Side-chain recognition between an antibody Fv and a histidine kinase

The target is a histidine kinase from Actinomycetes, possibly a single domain of it, with the sequence: MAAALSALIADSPVPVDLRVPDDTSVPAAVEAAAYFVVSEALTNAAKHAGAQRCEVTLAGTADGGLTVRVRDDGRGGADPDGAGLDGLRRRVEALDGILSVQSPAGGPTVLSAEFPCAS

The starting Fv, numbered sequentially along each chain, is: VH: EVQLVESGGGLVQPGGSLRLSCAASGFSLSNYGIHWVRQAPGKGLEWVAATDKGGAETTYADSVKGRFTISADTSKNTAYLQMNSLRAEDTAVYYCARGTPEEFWVFDYWGQGTLVTVSS VL: DIQMTQSPSSLSASVGDRVTITCRASQSVIDNLAWYQQKPGKAPKLLIYSVDDLQSGVPSRFSGSRSGTDFTLTISSLQPEDFATYYCQQYFKGSTFGQGTKVEIK

Here is the predicted structure of the unmutated complex.
């Protein structure tokens, strides 16, 4: 997971500060979903928000799940309940996860997802 | 030095109106969200309203929606809370608070508060 | 609506004691949780955000943790200036505060 995210970050047109835990063991499906969340959030930051910098943080939870956070310094204004985020929300929820998007006008946009450990 | 100073509180009858001011210094309202949070006497904190950077958009708690209006005047570096149709349950100390650059809903600086009393 | 339930409502402790205060969310708020301290007659002061990130200038005796929907504020060695009421705040969807925990020095 860390290597794939580092490669994704390296190709990003926007500088990205990445924090990934050293010792996280999650199912392959959760890793793929986390990668998708980060990739989509970075794409949105670059293409839609006009962001100059992003922060990506992954953390394991005490019960074996995974938390993903992406913050960009772009213009904000994304509707957390809007149709443009439906695909992302459905992917997170398919793994019994939850998604939060906070995007006040003028920014920042903070996207958070959490995946439980089981199934 | 970051400061927020509320003013405009006082005694008002039910159904009356009052306008609170929040004068900011040490930072520009163009760059920060501003929130109003109230605390009824002897009670906890209740978020009331927010405006995004520079007054672009506003959000309200259900308890005040339609009665209160938050606004910002960036040329005066001052936010306002217009309170209409006031009720006894609106009696509280009203604080203005600044959201952080990183987390809009995390309040790193608060004013000293201004007391609003709604009483017959 | 996300409800935040703090416990205990009040506690008494001696200087030097380890104090824990808990806050339970009615649903997951991920790590979108902050802690504030309020002394009588004063405005609240931010202590911790994102569960365990200390605000600048906050003493290291304050710490935060999470287990599922349960969040804990810990004061490792209580000082006289820590007499106050403490509030948790979720900011996953809007903002909701817990009802407060009053800490009294014995």
């Amino acid at each position: 997971m860390a290597a794939a995210l580092s490669a994704l970050i390296a190709d990003s047109p926007v500088p990205v500060d990445l924090r990934v835990p050293d010792d996280t063991s999650v199912p392959a499906a959760v890793e793929a979903a986390a990668y998708f969340v980060v990739s989509e959030a970075l794409t949105n930051a670059a293409k839609h928000a006009g962001a100059q910098r992003c922060e990506v943080t992954l953390a394991g939870t005490a019960d074996g799940g995974l938390t993903v956070r992406v913050r960009d310094d772009g213009r904000g204004g994304a509707d957390p309940d809007g149709a443009g985020l439906d695909g992302l929300r459905r992917r997170v929820e398919a793994l019994d996860g939850i998604l939060s998007v906070q995007s006040p006008a003028g920014g920042p946009t903070v996207l958070s997802a959490e995946f439980p450990c089981a199934s | 030095e970051v400061q927020l100073v509320e003013s405009g509180g006082g005694l008002v009858q039910p159904g009356g109106s009052l306008r609170l001011s929040c004068a900011a210094s040490g930072f520009s309202l163009s760059n920060y969200g501003i929130h109003w949070v109230r605390q009824a006497p002897g009670k906890g904190l209740e978020w009331v309203a927010a405006t995004d950077k520079g007054g672009a958009e506003t959000t309200y708690a259900d308890s005040v929606k339609g009665r209160f209006t938050i606004s910002a005047d960036t040329s005066k570096n001052t936010a306002y809370l217009q309170m209409n149709s006031l009720r006894a349950e609106d009696t509280a100390v009203y604080y203005c608070a600044r959201g952080t650059p990183e987390e809009f809903w995390v309040f790193d600086y608060w004013g000293q508060g201004t007391l609003v009393t709604v009483s017959s | 609506d996300i409800q935040m339930t703090q416990s205990p409502s009040s506690l008494s402790a001696s200087v030097g004691d380890r104090v824990t205060i808990t806050c339970r969310a009615s649903q997951s708020v991920i790590d979108n949780l902050a802690w504030y301290q309020q002394k009588p007659g004063k405005a609240p002061k931010l202590l911790i955000y994102s569960v365990d990130d200390l605000q600048s200038g906050v003493p290291s005796r304050f710490s935060g943790s999470r287990s599922g929907t349960d969040f804990t504020l810990t004061i490792s060695s209580l000082q006289p200036e820590d007499f106050a009421t403490y509030y948790c705040q979720q900011y996953f969807k809007g903002s909701t505060f817990g009802q407060g925990t009053k800490v009294e020095i014995k």

Every structure and every statement about binding here comes from computational prediction, not from measurement.

The first variant, VL Asp31Glu, comes out level with the starting design in the prediction. The aspartate, in CDR-L1, only grazes target Thr67 and Arg69. Glutamate keeps the negative charge and reaches one methylene further, yet it makes no lasting contact with the target. Little is given up and nothing is gained, so the starting design stays in place.

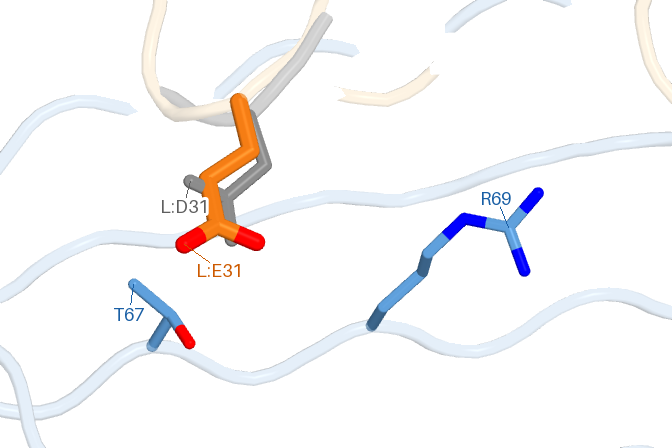
VL Asp31Glu beside target Thr67 and Arg69, with the old side chain in gray, the new one in orange and the target's residues in blue. Here and below, any dashes link polar atoms that lie close in one sampled model; the discussion ignores those that don't recur across predictions.

VL Ile30Val, at the neighboring position, is predicted to destabilize the complex. The isoleucine lies against target Ile98, Ser112, Ala113 and Glu114, a patch of strand surface where it can bury its hydrocarbon side chain. Valine has the same branch at the beta carbon but is one methyl group smaller. It keeps Ile98 and Glu114 and picks up Thr67, while losing Ser112 and Ala113. The shorter side chain probably fills the patch less well, and the edit is dropped.

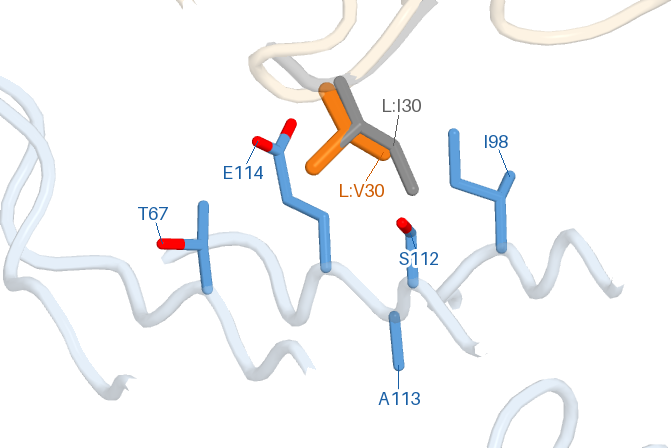
VL Ile30Val with target Thr67, Ile98, Ser112, Ala113 and Glu114.

With VL Ile30Leu, the design comes out far behind in the prediction. The isoleucine's contacts with target Ile98, Ser112, Ala113 and Glu114 have no counterpart to inspect, because the variant cannot be placed reliably on the target. Leucine matches isoleucine in size and is similarly hydrophobic, but it branches one carbon further from the backbone. This suggests that shape matters here beyond hydrophobicity. Isoleucine stays.

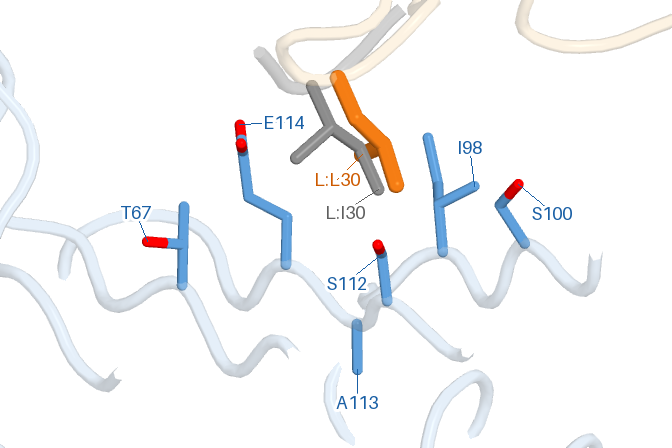
VL Ile30Leu with target Thr67, Ile98, Ser100, Ser112, Ala113 and Glu114.

The variant VH Pro101Asn + VL Tyr91Val leaves predicted stability essentially unchanged. In CDR-H3, asparagine brushes target Pro108 just as the proline does. In CDR-L3, valine preserves the hydrogen bond that the tyrosine makes to target Gln102. That bond comes from the binder's backbone, which plausibly explains why it survives the loss of the aromatic ring. Neither edit is carried forward.

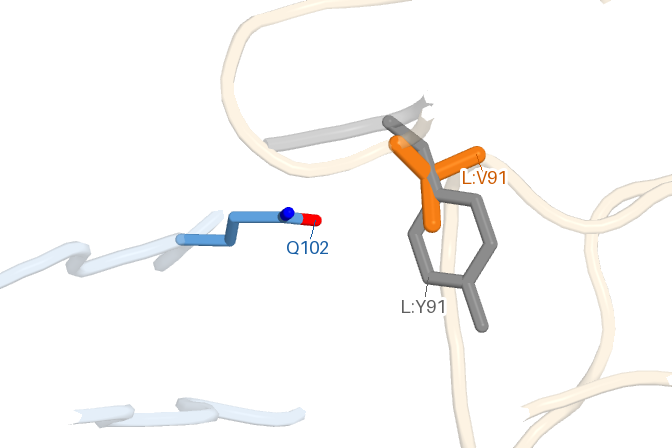
VL Tyr91Val with target Gln102.

For VH Glu57Phe + VH Pro101Trp, the prediction is a severe destabilization. Beforehand, the glutamate in CDR-H2 rests on target Ala105 in a loop, and the proline lightly touches target Pro108. With large aromatic rings at both positions, the model finds no dependable arrangement of the complex. Either ring might crowd the interface or reshape its own loop, but the effects cannot be separated. Both edits are discarded.

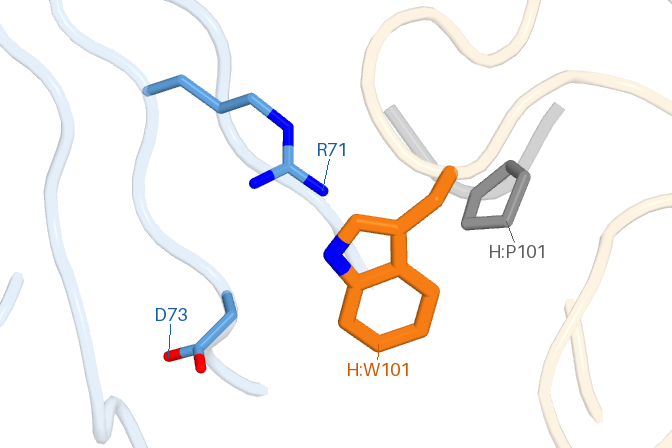
VH Pro101Trp with target Arg71 and Asp73.

VH Glu102Arg, a charge reversal in CDR-H3, comes out ahead in the prediction. The glutamate lies against target Arg71 and hydrogen-bonds to it through the binder's backbone, but its carboxylate forms no salt bridge. Arginine still lies along Arg71 and now forms a salt bridge with target Glu55.

There are costs: the new positive charge sits close to that of Arg71, the backbone hydrogen bond is not seen in this model, and VH Glu103 loses its salt bridge with target Arg69. The pairing with Glu55 appears to outweigh them, perhaps helped by the ability of flat guanidinium groups to lie near one another despite their like charge. This variant becomes the best design so far, and the variants that follow build on it.

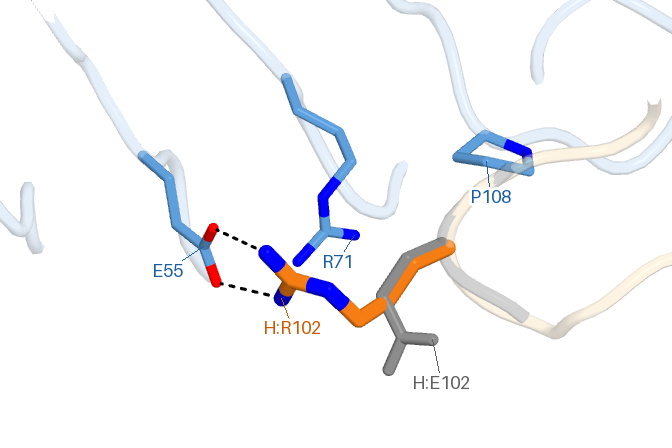
VH Glu102Arg with target Glu55, Arg71 and Pro108.

The pair VH Arg102Lys + VL Ile30Ser is predicted to destabilize the complex greatly. The arginine's link to target Glu55 and the isoleucine's fit against the patch around target Ile98 are altered at once, and no trustworthy binding geometry emerges. Lysine keeps the charge but has less reach and no guanidinium group, while serine gives up most of the nonpolar surface. Either could be responsible, so this is no clean test of lysine against arginine. Neither edit is kept.

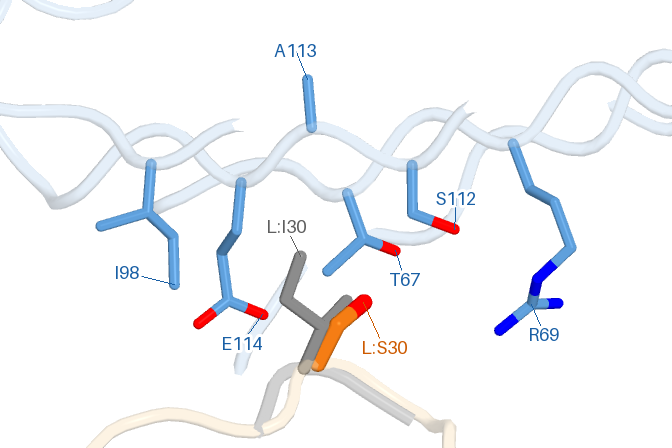
VL Ile30Ser, with the variant laid onto the earlier design's pose, near target Thr67, Arg69, Ile98, Ser112, Ala113 and Glu114.

VL Asn32Lys falls far behind the best design so far in the prediction. The asparagine, in CDR-L1, makes only glancing contact with target Arg69, Ser100, Gln102 and Ser112, although it hydrogen-bonds to Arg69 in the starting design. The lysine variant has no well-defined position on the target. A longer, positively charged side chain may be too large for the space and may also be repelled by Arg69. Light contact evidently does not make a position free to change, and asparagine is retained.

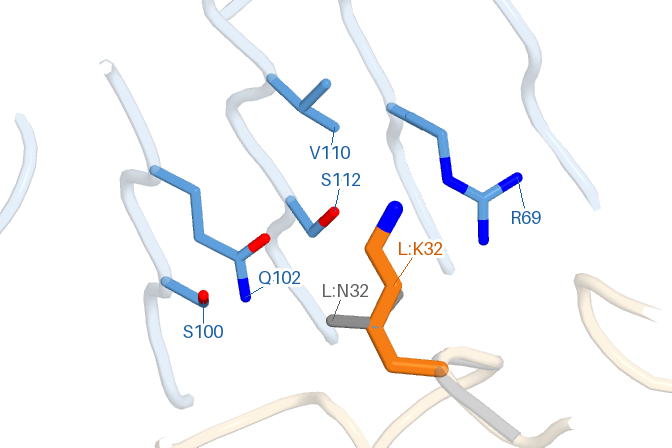
VL Asn32Lys, with the variant laid onto the earlier design's pose, near target Arg69, Ser100, Gln102, Val110 and Ser112.

VL Ile30Leu, now made in the presence of VH Arg102, again brings a large predicted destabilization. This time there is a modelled complex to examine. Leucine keeps contact with target Ile98, Ser112 and Glu114 but loses Ala113, and the disturbance spreads. VL Ser28 loses its hydrogen bond to Glu114, VL Phe92 loses its backbone hydrogen bond to target Ser100, and VL Asp31 ends up near the like charge of Glu114. The altered branching seems to change how the surrounding VL loops sit on the strands. The edit is again set aside.

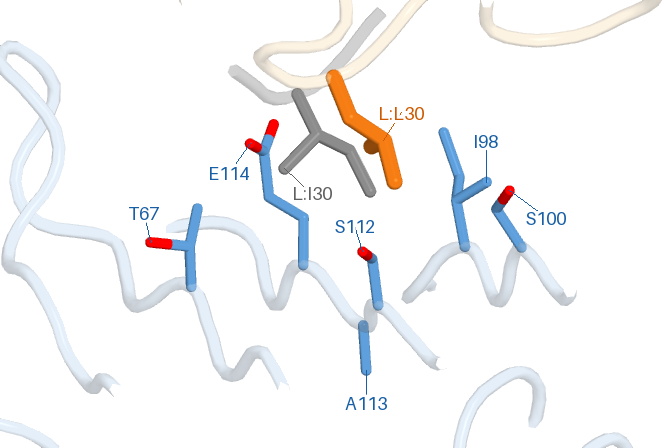
VL Ile30Leu with target Thr67, Ile98, Ser100, Ser112, Ala113 and Glu114.

The prediction puts VL Ser28Phe behind the best design so far. The serine, in CDR-L1, hydrogen-bonds to target Glu114, a natural pairing of hydroxyl and carboxylate. A phenyl ring cannot make that bond, and it only skims target Ile98 and Glu114. The variant apparently trades a specific polar contact for too little burial, so serine remains.

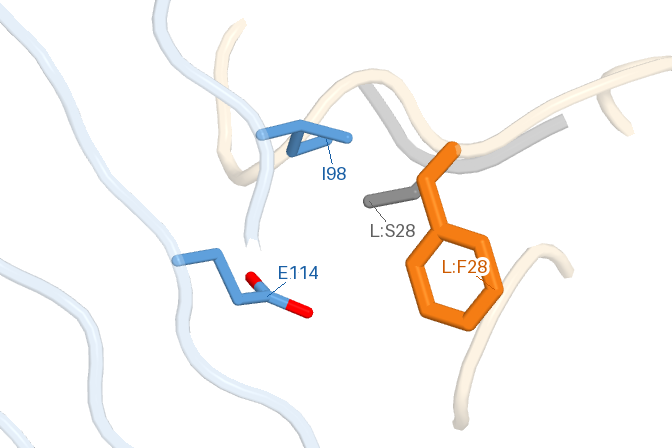
VL Ser28Phe with target Ile98 and Glu114.

VH Pro101Tyr + VL Tyr91Pro is predicted to be strongly destabilizing. The original residues supply a slight touch on target Pro108 and a backbone hydrogen bond to target Gln102, and the variant yields no reliable complex. Proline restricts the backbone and lacks an amide hydrogen, so it could distort CDR-L3 where valine did not. Tyrosine, like tryptophan earlier, may be too bulky for VH position 101. Neither explanation is tested alone, and both edits are dropped.

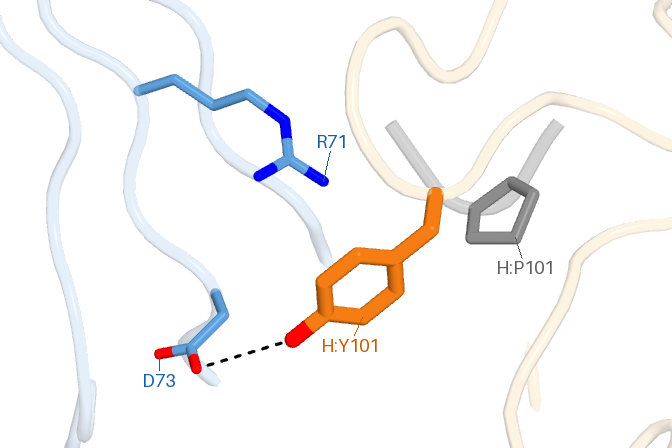
VH Pro101Tyr with target Arg71 and Asp73.

The variant VL Asp31Phe + VL Asn32Gly comes out a long way behind in the prediction. In the best design so far, the aspartate forms a salt bridge with target Arg69, and the asparagine sits lightly against Arg69, Ser100, Gln102 and Ser112. After the edits, the placement of the Fv is uncertain. Phenylalanine removes the charge that complements Arg69, and glycine removes a polar side chain and may loosen CDR-L1. Either or both could account for the loss, and the original pair stays.

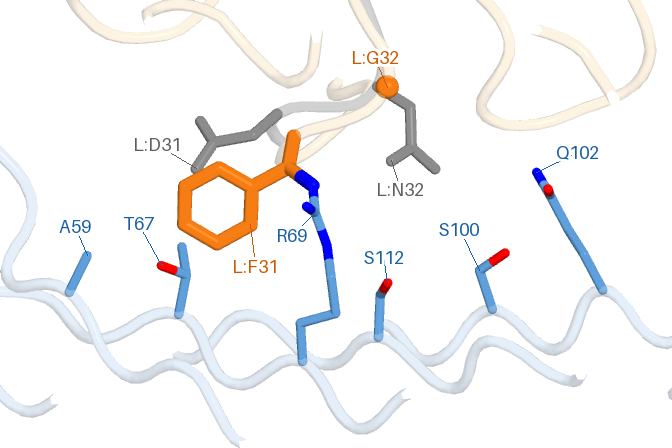
VL Asp31Phe + VL Asn32Gly with target Ala59, Thr67, Arg69, Ser100, Gln102 and Ser112.

VH Asp52Gly + VL Ile30Thr is predicted neither to stabilize nor to destabilize the complex appreciably. The aspartate, in CDR-H2, rests against target Pro104 and Ala105 and hydrogen-bonds to the backbone of Ala105, whereas glycine merely grazes Ala105. Threonine exchanges the isoleucine's close fit for faint contacts with target Thr67, Ser112, Ala113 and Glu114.

The local contacts alone do not explain the even result, but gains elsewhere may offset them. VH Glu103 recovers its salt bridge with target Arg69, and VH Trp105 both leans on and hydrogen-bonds to target Gln102. Threonine also retains a beta branch, although valine shows that this alone is no guarantee. The best design so far is unchanged.

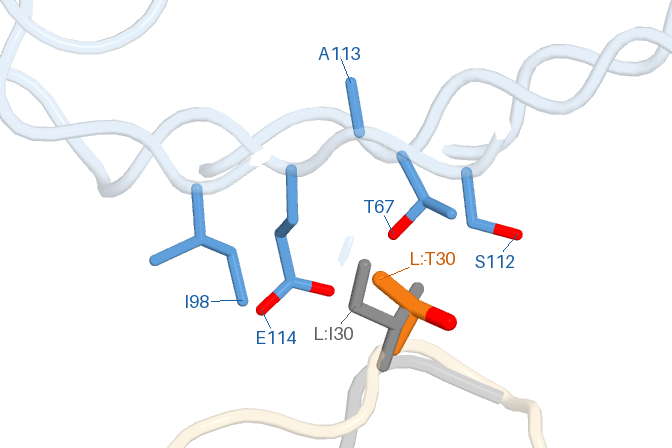
VL Ile30Thr with target Thr67, Ile98, Ser112, Ala113 and Glu114.

Predicted stability drops with VL Phe92Glu. The phenylalanine, in CDR-L3, covers target Ile98 and Ser100 and makes a backbone hydrogen bond to Ser100. Glutamate still hydrogen-bonds to Ser100 but gives up the nonpolar contact. VL Ile30 also loses target Ala113, and VL Asp31 comes near the like charge of target Glu114. VH Glu103 regains its salt bridge with target Arg69, but this is not enough. The surface around Ile98 seems better served by a ring than by a carboxylate, and phenylalanine is kept.

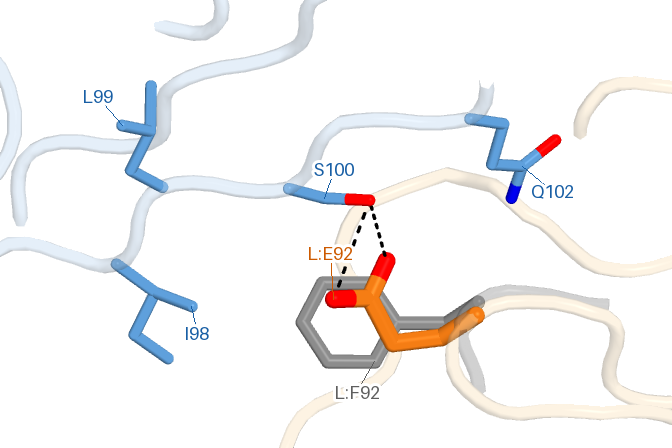
VL Phe92Glu with target Ile98, Leu99, Ser100 and Gln102.

VH Gly54Val + VH Pro101Glu is predicted to stabilize the complex. The glycine, in CDR-H2, has no persistent contact with the target, while valine settles against target Ala105, bringing methyl groups to a small nonpolar side chain. Glutamate touches target Pro108 as lightly as the proline does, and VH Asp52 loses its hydrogen bond to the backbone of Ala105. The valine contact is the most visible gain, but replacing a proline may also affect the shape of CDR-H3, so neither edit can take the credit alone. Both are carried forward.

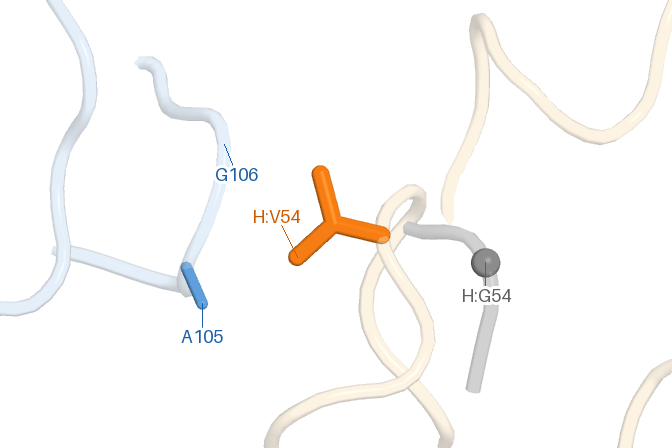
VH Gly54Val with target Ala105 and Gly106.

This variant is the best design overall. It differs from the start by VH Gly54Val + VH Pro101Glu + VH Glu102Arg, comes out far ahead of it in the prediction, and has a confidently modelled interface. Its sequence is: VH: EVQLVESGGGLVQPGGSLRLSCAASGFSLSNYGIHWVRQAPGKGLEWVAATDKVGAETTYADSVKGRFTISADTSKNTAYLQMNSLRAEDTAVYYCARGTEREFWVFDYWGQGTLVTVSS VL: DIQMTQSPSSLSASVGDRVTITCRASQSVIDNLAWYQQKPGKAPKLLIYSVDDLQSGVPSRFSGSRSGTDFTLTISSLQPEDFATYYCQQYFKGSTFGQGTKVEIK

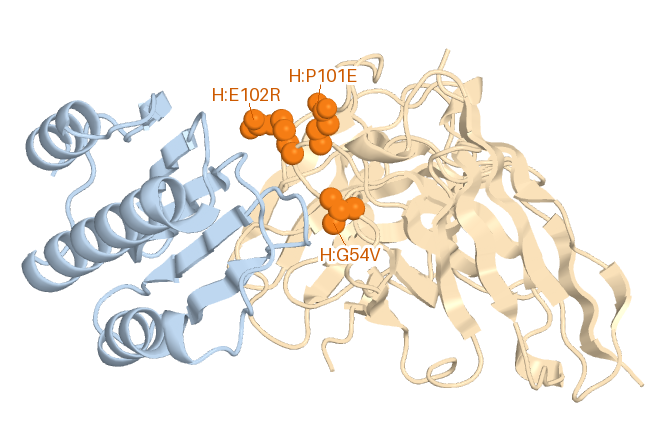
The whole final complex, with the target in pale blue, the binder in pale orange and the side chains that differ from the start as orange spheres.

On the target strands around Ile98, the predictions favor nonpolar side chains of the right shape. VL Ile30 covers target Ile98, Ser112, Ala113 and Glu114, and VL Phe92 covers Ile98, Leu99 and Ser100. The backbones of VL Phe92 and Tyr91 hydrogen-bond to target Ser100 and Gln102, respectively. Target Glu114 is suited by the salt bridge from framework residue VL Arg66 and by a small hydrogen-bond donor such as VL Ser28.

At the charged patch, the predictions favor a long basic side chain, VH Arg102, that reaches target Glu55, beside an acidic one, VH Glu103, that pairs with target Arg71. At the target loop from Pro104 to Gly106, they favor close contact from VH Asp52, Val54 and Phe104, with hydrogen bonds to the target backbone from VH Lys53 and Glu57.

The predictions disfavor leucine or valine at VL 30, lysine at VL 32, phenylalanine at VL 28 and glutamate at VL 92. Large aromatics at VH 57 or 101, lysine at VH 102, serine at VL 30, phenylalanine at VL 31, glycine at VL 32 and proline at VL 91 also call for caution, although each fares poorly only in combination with another edit and is never tested alone.